# Shaping a minibinder for a FabA-like domain protein

A surface that mixes greasy side chains, exposed backbone and scattered charges poses a chemical problem: a binder has to displace water from the nonpolar parts without leaving buried polar groups unpartnered. The site studied here, on the FabA-like domain protein of *Prevotella amnii*, was such a surface, built from helices, strands and loops.

Target sequence: MQLKNNLYTIVEKSITEPPCSFTIALNKAHIIYQAHFPGEPITPGVCIVQIGKELLEEYLEDYFSIKLALEIVKVKNVKFISIISPIDASRVEYKIKKLDVLEDFLRVKAQIEVSASGELKCKMSLELRKQC

Starting minibinder, 89 residues: MIKIEAPKLPEDIEIFGLAIQKDKDKNESYIPAFVKDKNKSSLLDADTLYFATTALKKPDKPNTYDVSVKRLNDDGEVVLVGNLLVKIE

Predicted structure:
């Protein structure tokens, strides 16, 4: 399942060499927020990471003109500093701090910071590869 | 330290990582589980999103929490997949 245009929409993007960024809007009416949690919507940590993967795919398509799917091989150094609620934060920023593309996309390494309302919410280091 | 005890999951699903997501305002913690299909080398396929959630505010056993693993199916419905018993030391 792709979360793009389902759980979130891209409202702004800056496609440059890293550091670069995406601004997204979360869909507070999404059924995930009814399940996680009734009356207290909190973005699941796995969704925060999955969005990061999808935005990397968007970046690669826009910057390199290559449409490809990535799969996460390793989630390294994920730190969920504070929760992201769609009620409290209408806009969320994903900043790609560093991106290493190796061996014709057979290995992709990314450092991503996630912020809302000017506050850092999550830091993650992902290792991904081209999905065959 | 996070340990998984007595997982009740389908045989084709494995957990390859756990983290802690804190809500300090409510003194609650959530445990996102990173799962994958054993027959695939990727995080969940495009048709399925798995997430595991629990609040750590009231454990039934010392430092031990029952965590529900759920997925979002093709129809946009939340379906219970299984449970994990998670110990935090």
């Amino acid at each position: 399942m792709q979360l793009k245009n389902n759980l979130y929409t891209i409202v702004e993007k800056s496609i440059t060499e890293p550091p670069c960024s995406f601004t997204i809007a979360l869909n507070k009416a999404h059924i995930i927020y009814q399940a996680h949690f009734p009356g207290e919507p909190i973005t699941p940590g796995v969704c925060i990471v999955q969005i990061g993967k999808e935005l990397l795919e968007e970046y690669l398509e826009d910057y390199f003109s290559i449409k490809l799917a990535l799969e996460i091989v390793k989630v390294k150094n994920v730190k969920f500093i504070s929760i992201i609620s769609p009620i409290d934060a209408s806009r969320v920023e994903y900043k790609i701090k560093k991106l290493d593309v190796l061996e014709d996309f057979l290995r992709v390494k990314a450092q991503i910071e996630v912020s809302a309302s000017g506050e850092l919410k999550c830091k993650m280091s992902l290792e991904l590869r081209k999905q065959c | 330290m996070i340990k998984i005890e007595a997982p009740k999951l389908p045989e084709d699903i494995e957990i390859f990582g756990l983290a802690i997501q804190k809500d300090k305002d409510k003194n609650e913690s959530y445990i996102p589980a990173f799962v994958k299909d054993k027959n695939k080398s990727s995080l969940l396929d495009a048709d399925t999103l798995y997430f595991a959630t629990t609040a750590l505010k009231k454990p039934d056993k010392p430092n031990t929490y029952d965590v529900s693993v759920k997925r979002l199916n093709d129809d946009g419905e939340v379906v219970l997949v299984g449970n994990l018993l998670v110990k935090i030391e």

Every structure and ranking below came from computation, and none was measured at the bench. Each mutant was made from, and compared with, the working design, meaning the best so far. Swaps came in groups, so any explanation that singles one out is an inference. Swapped positions always belong to the binder.

## F34S + L72I + V78P

F34S + L72I + V78P ranked lower than the starting design. Binder Phe34 had rested on target Val46 and Val49, while binder Leu72 and Val78 had met target Met1 and Ala35, respectively. The mutant could not be placed reliably. Serine may have left the valines uncovered, or proline, which lacks a backbone NH, may have disturbed its strand.

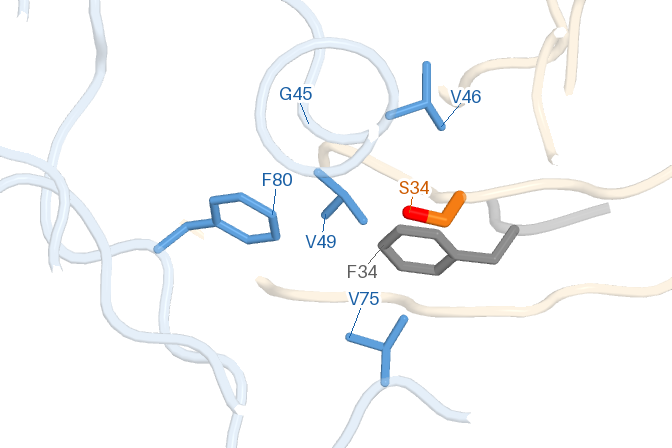
F34S, with the old side chain in gray, the new in orange, and target Gly45, Val46, Val49, Val75 and Phe80 in blue. Only one of the repeated predictions is pictured each time, with dashes for its possible hydrogen bonds; some don't hold up in repeat predictions, and the text doesn't count them.

## A19L + D23F + S41K

A19L + D23F + S41K also ranked lower. Binder Ala19 had lain against target Phe80, and binder Asp23 against target Ile83. Larger side chains might have crowded this strand, but the mutant's placement was too uncertain to tell.

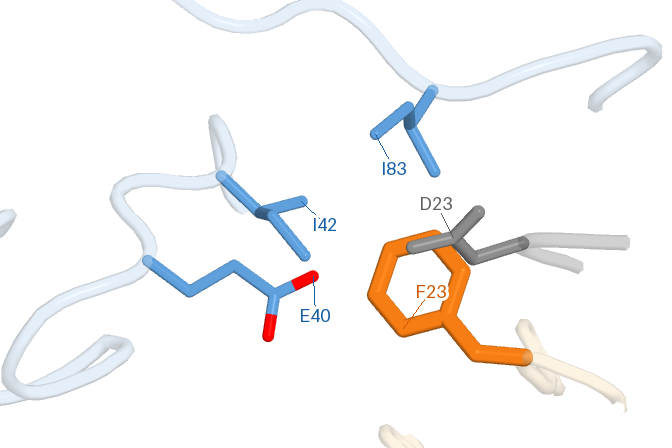
D23F beside target Glu40, Ile42 and Ile83.

## K22P + E28R + L43P

K22P + E28R + L43P ranked higher and became the working design. Where Lys22 had only grazed the target, Pro22 in the second strand settled against target Phe80 and Ile81 and made a backbone hydrogen bond with target Ile83. In the third strand, Arg28 turned a like-charge encounter with target Glu40 into a salt bridge. Either gain could have outweighed the contact with target Ile72 that L43P gave up.

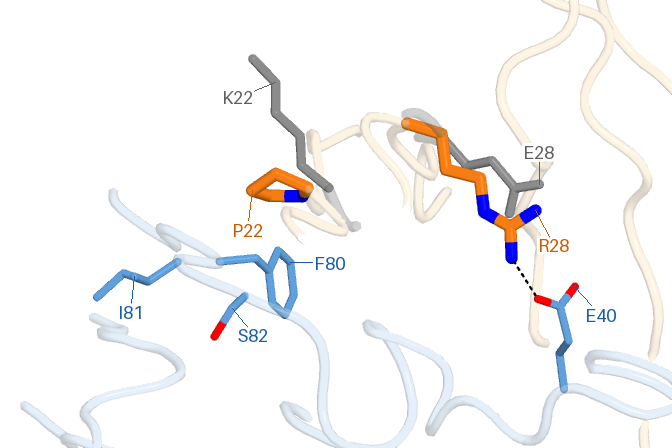
K22P and E28R with target Glu40, Phe80, Ile81 and Ser82.

## K26R + P32S + L44I + D47Q

K26R + P32S + L44I + D47Q left the rank about unchanged and was not kept. Arg26 preserved the salt bridge to target Glu40. Pro32 had leaned on target Gly45 and Phe80, whereas Ser32 hydrogen-bonded to the backbone of target Gly45 and Val46. Ile44 let go of target Gln50 and Ile72, so gains and losses may have cancelled.

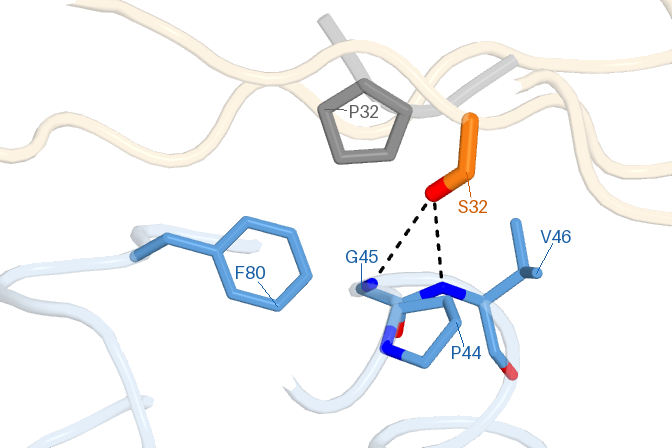
P32S near target Pro44, Gly45, Val46 and Phe80.

## A33I + F34Y + L44D + D74N

The mutant A33I + F34Y + L44D + D74N ranked lower. Tyr34 kept most of phenylalanine's partners but lost target Val75, and Asp44 exchanged target Gln50 and Ile72 for a salt bridge with target Lys53. Bringing a hydroxyl and a charge near nonpolar surface may have cost more than that bridge returned.

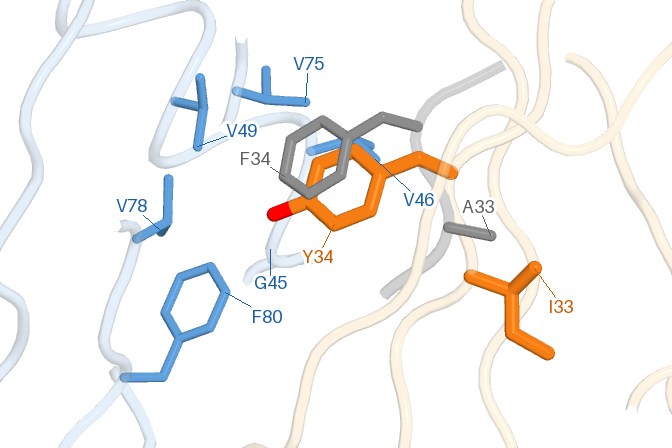
F34Y and A33I with target Val46, Val49, Val75 and Phe80.

## Q21V + P22N + V78I

With Q21V + P22N + V78I, the design ranked lower. Val21 added a contact with target Ser82, but Asn22 lost proline's packing and the backbone bond to target Ile83. Ile78 also lost target Ile32. The looser fit at position 22 was a plausible cause.

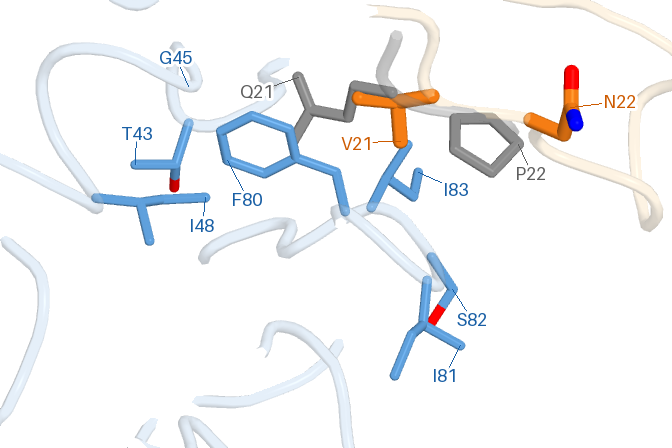
Q21V and P22N alongside target Phe80, Ile81, Ser82 and Ile83.

## K24Q + F34V + G76Q

K24Q + F34V + G76Q ranked far lower and gave no trustworthy arrangement of the complex. Binder Lys24 and Gly76 had been peripheral, whereas Phe34 had spanned target Val46, Val49, Val75 and Phe80. Valine is hydrophobic too, but it was probably too short to cover that patch.

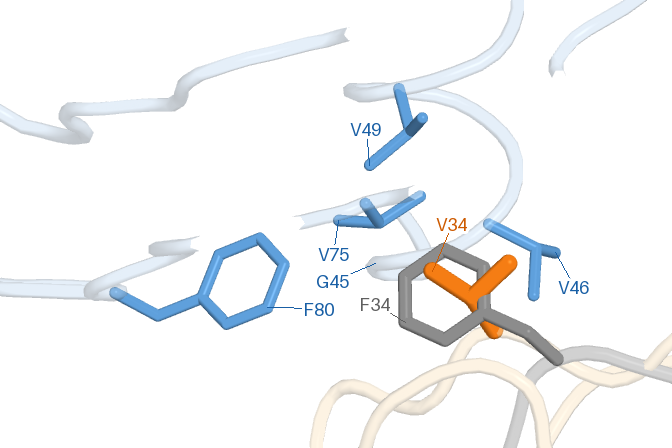
F34V facing target Val46, Val49, Val75 and Phe80.

## F16D + K24P + P32V + T48S

F16D + K24P + P32V + T48S ranked higher, and all four swaps were carried forward. Pro24, in a loop, gained contact with target Ser82, while Asp16 lost target Val75. Val32 met target Gly45 and Phe80 as proline had. These contacts did not readily explain the rise, although valine generally suits a strand better than proline, and proline can stiffen a loop.

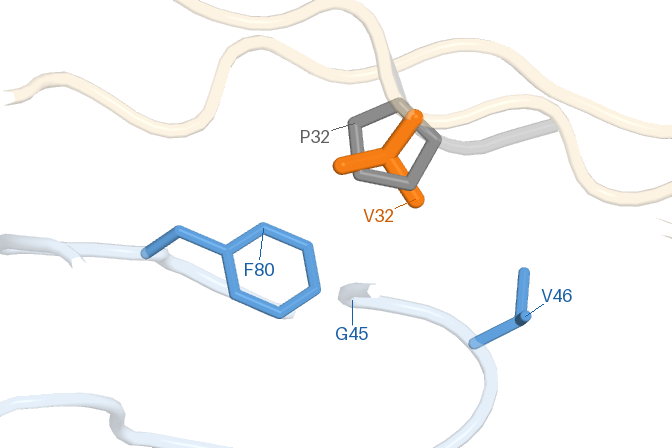
P32V beside target Gly45, Val46 and Phe80.

## P22K + L44F + V78I

P22K + L44F + V78I ranked far lower. Phe44 reached target Val46, Val49, Ile72 and Val75, where leucine had made only glancing contact. However, Lys22 kept just the backbone bond to target Ile83, and binder Val32 came away from target Gly45 and Phe80. New packing in the loop apparently could not repay the losses along the strands.

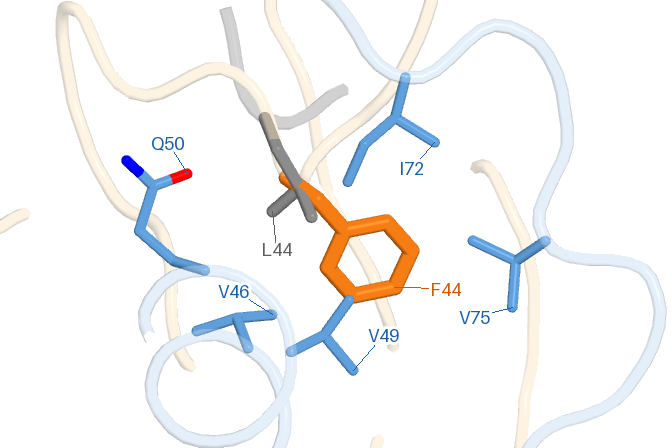
L44F among target Val46, Val49, Gln50, Ile72 and Val75.

## Y30E + S48Q + F51R + T54S

A much lower rank followed Y30E + S48Q + F51R + T54S. Tyr30 had covered target Phe37, Ile42 and Ile83; Glu30 offered only a hydrogen bond to target His36. Arg51 kept target Ile32 and reached Val46, but lost the target's Ala35, His36 and Pro44. Replacing aromatic rings with charges likely sacrificed packing and made water harder to shed.

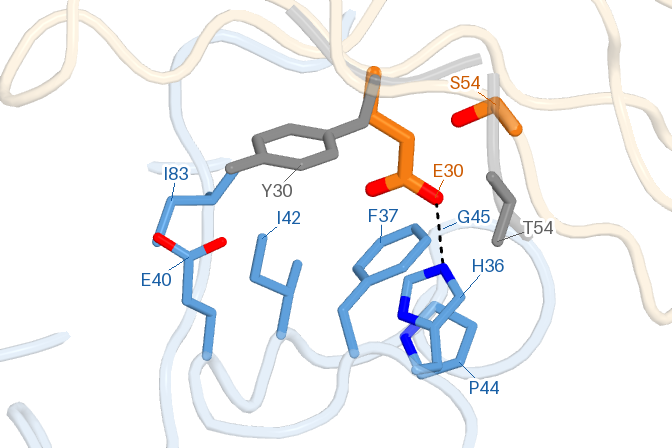
Y30E and T54S with target His36, Phe37, Ile42 and Ile83.

## K26R + R28L + Y50D

K26R + R28L + Y50D ranked lower than the working design. Arg26 still paired with target Glu40, but Leu28 could not, suggesting that the second salt bridge was useful. Position 50 hardly met the target either way, though aspartate could have weakened that strand.

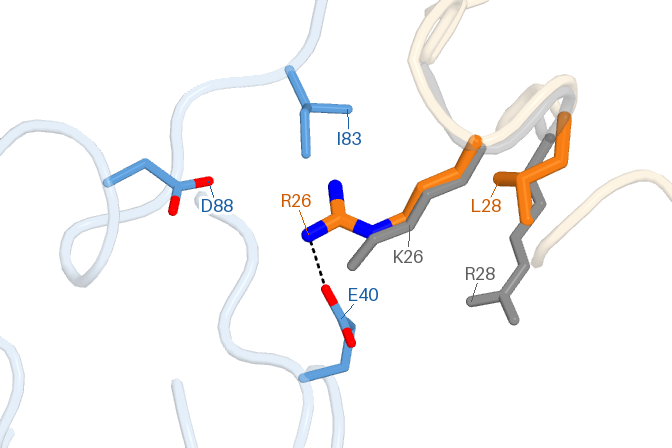
K26R and R28L near target Glu40, Ile83 and Asp88.

## P22K + P24K + V32P

P22K + P24K + V32P, which restored three starting residues, ranked far lower. Lys22 lost the packing against target Phe80 and Ile81 and, this time, the backbone bond to target Ile83. Lys24 left target Ser82, while position 32 kept its partners. The result fitted a role for the prolines at 22 and 24 without separating the three swaps.

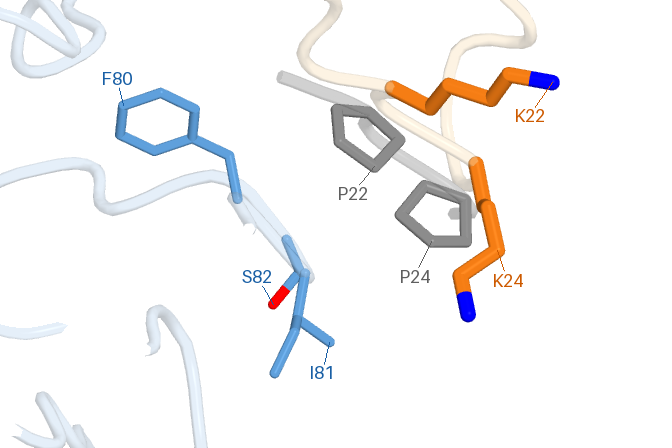
P22K and P24K beside target Phe80, Ile81 and Ser82.

## G17R + L44M + L49I

G17R + L44M + L49I ranked far higher and took over as the working design. Gly17 had made no lasting contact, but Arg17 lay against target Val75 and hydrogen-bonded to its backbone. Flexible Met44 reached target Val49, and Ile49 kept target Leu3 while trading target Cys47 for Met1 and Gln50. Binder Pro43 also settled onto target Ile72 and Val73. Together, the swaps seemed to extend the interface along that target strand.

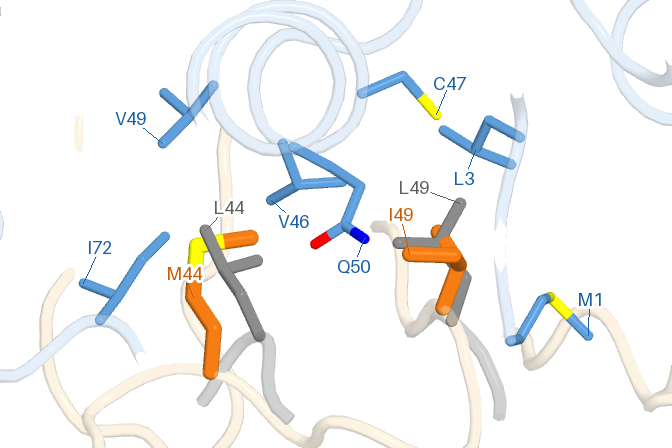
L49I and L44M with target Met1, Leu3, Cys47, Val49 and Gln50.

## I20P + A46K + V78I

The mutant I20P + A46K + V78I ranked far lower, with no dependable position on the target. Binder Ala46 had shared a backbone bond with target Met1, and binder Val78 had touched target Ile31. Ile20 had only brushed target Phe80, but proline there could have distorted a strand that supplied much of the interface.

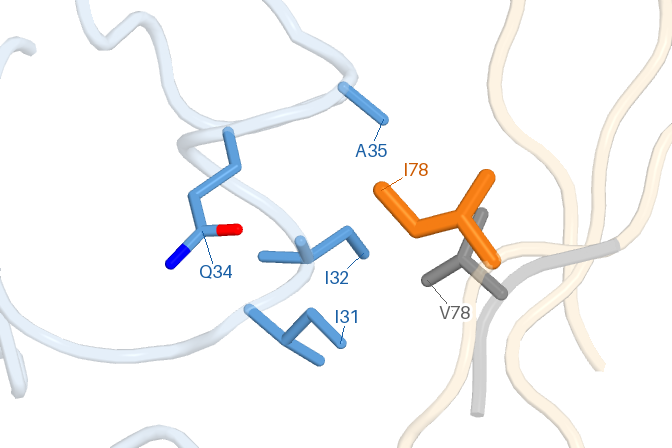
V78I, laid onto the earlier design's pose, near target Ile31, Ile32, Gln34 and Ala35.

## L18V + S41E + V78I

L18V + S41E + V78I likewise ranked far lower. Ser41 had hydrogen-bonded to target Arg129, and Glu41 scarcely reached it despite the complementary charge. Val18, like leucine, stayed off the interface. Ile78 added target Ile32 and Ala35, but binder Ala52 lost its backbone bond to target His36. The lost hydrogen bonds may have mattered more than the added packing.

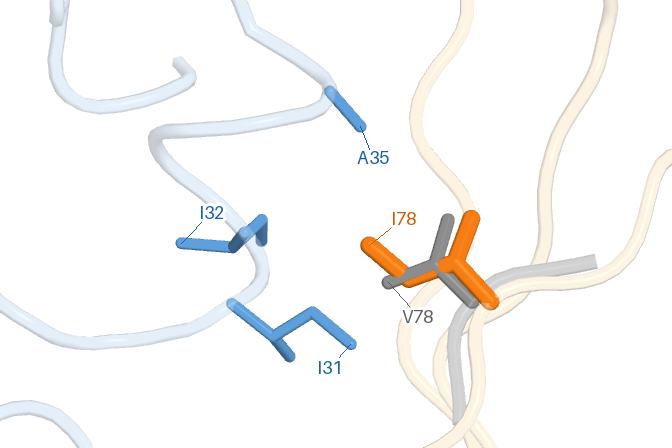
V78I against target Ile31, Ile32 and Ala35.

## Y30L + M44R + A46L + D47F

Y30L + M44R + A46L + D47F placed the design far lower. Leu30 kept target Phe37 and Ile42 but fell short of Ile83. Arg44 left target Val49, and Leu46 lost the backbone bond to target Met1. Although Phe47 found target Val49, Ile72 and Val75, binder Ser42 and Pro43 released target Ile72, suggesting an unfavorable shift of the loop.

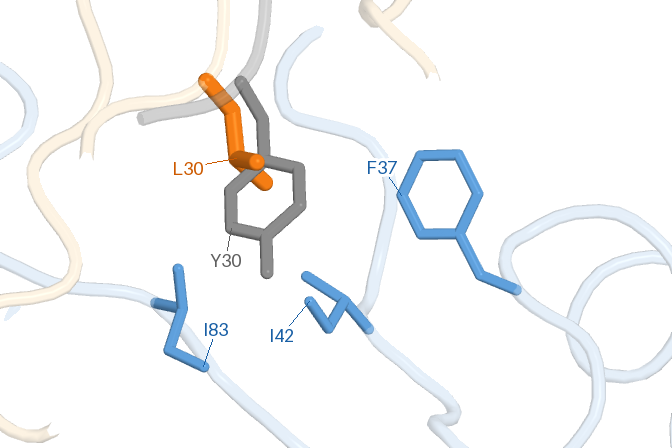
Y30L with target Phe37, Ile42 and Ile83.

## R17Q + P22N + D23S

R17Q + P22N + D23S ranked far lower. Gln17 retained the hydrogen bond to target Val75 without arginine's packing, and Ser23 still touched target Ile83. Asn22 again gave up proline's packing and backbone bond. Weaker contact at both 17 and 22 offered a likely explanation.

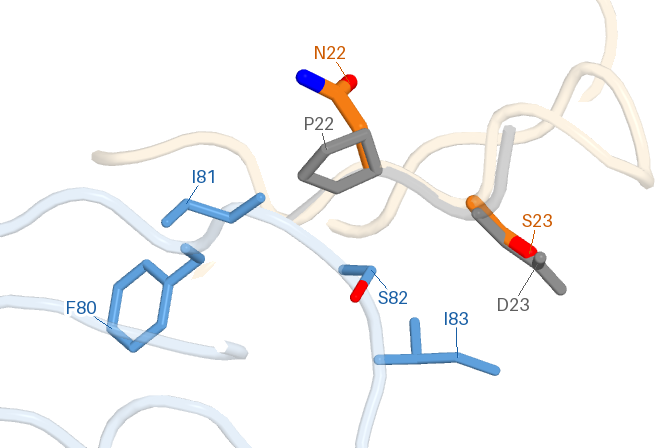
P22N and D23S beside target Phe80, Ile81, Ser82 and Ile83.

## The final design

The best design combined K22P + E28R + L43P, F16D + K24P + P32V + T48S, and G17R + L44M + L49I. It ranked far higher than the start, and its interface was predicted with confidence.

Final sequence: MIKIEAPKLPEDIEIDRLAIQPDPDKNRSYIVAFVKDKNKSSPMDADSIYFATTALKKPDKPNTYDVSVKRLNDDGEVVLVGNLLVKIE

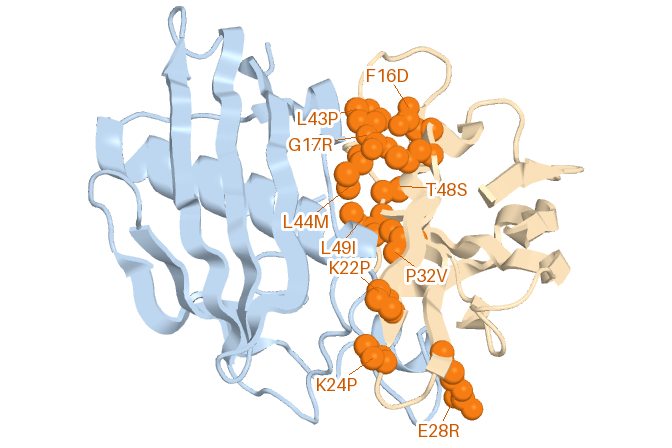
The final complex, with the target in pale blue, the binder in pale orange and side chains that differ from the start as orange spheres.

## What this target wants from a binder

The predictions favored an aromatic center on the binder's strands: Phe34 over the target's valines and Phe80, Tyr30 over target Phe37, Ile42 and Ile83, and Phe51 against target Ile32, Ala35, His36 and Pro44. Compact, nonpolar Ala19, Pro22 and Val32 on the binder surrounded target Phe80, with Pro22 also bonding to the backbone of target Ile83.

Around that center, they favored positive charges at binder positions 26 and 28 for target Glu40, a long hydrogen-bond donor at 17 for target Val75, and a small polar residue at 41 for target Arg129. Flexible, nonpolar methionine at 44 and isoleucine at 49 accompanied the largest rise.

The predictions argued against replacing binder Pro22, Tyr30 or Phe34, since every mutant that did so ranked lower. The same held for charge at 44 or 51, proline at strand positions 20 or 78, and isoleucine at 78, although none of these swaps was tested alone. Added hydrophobic bulk, such as phenylalanine at 44 or 47, was disfavored when established packing or backbone hydrogen bonds disappeared alongside it.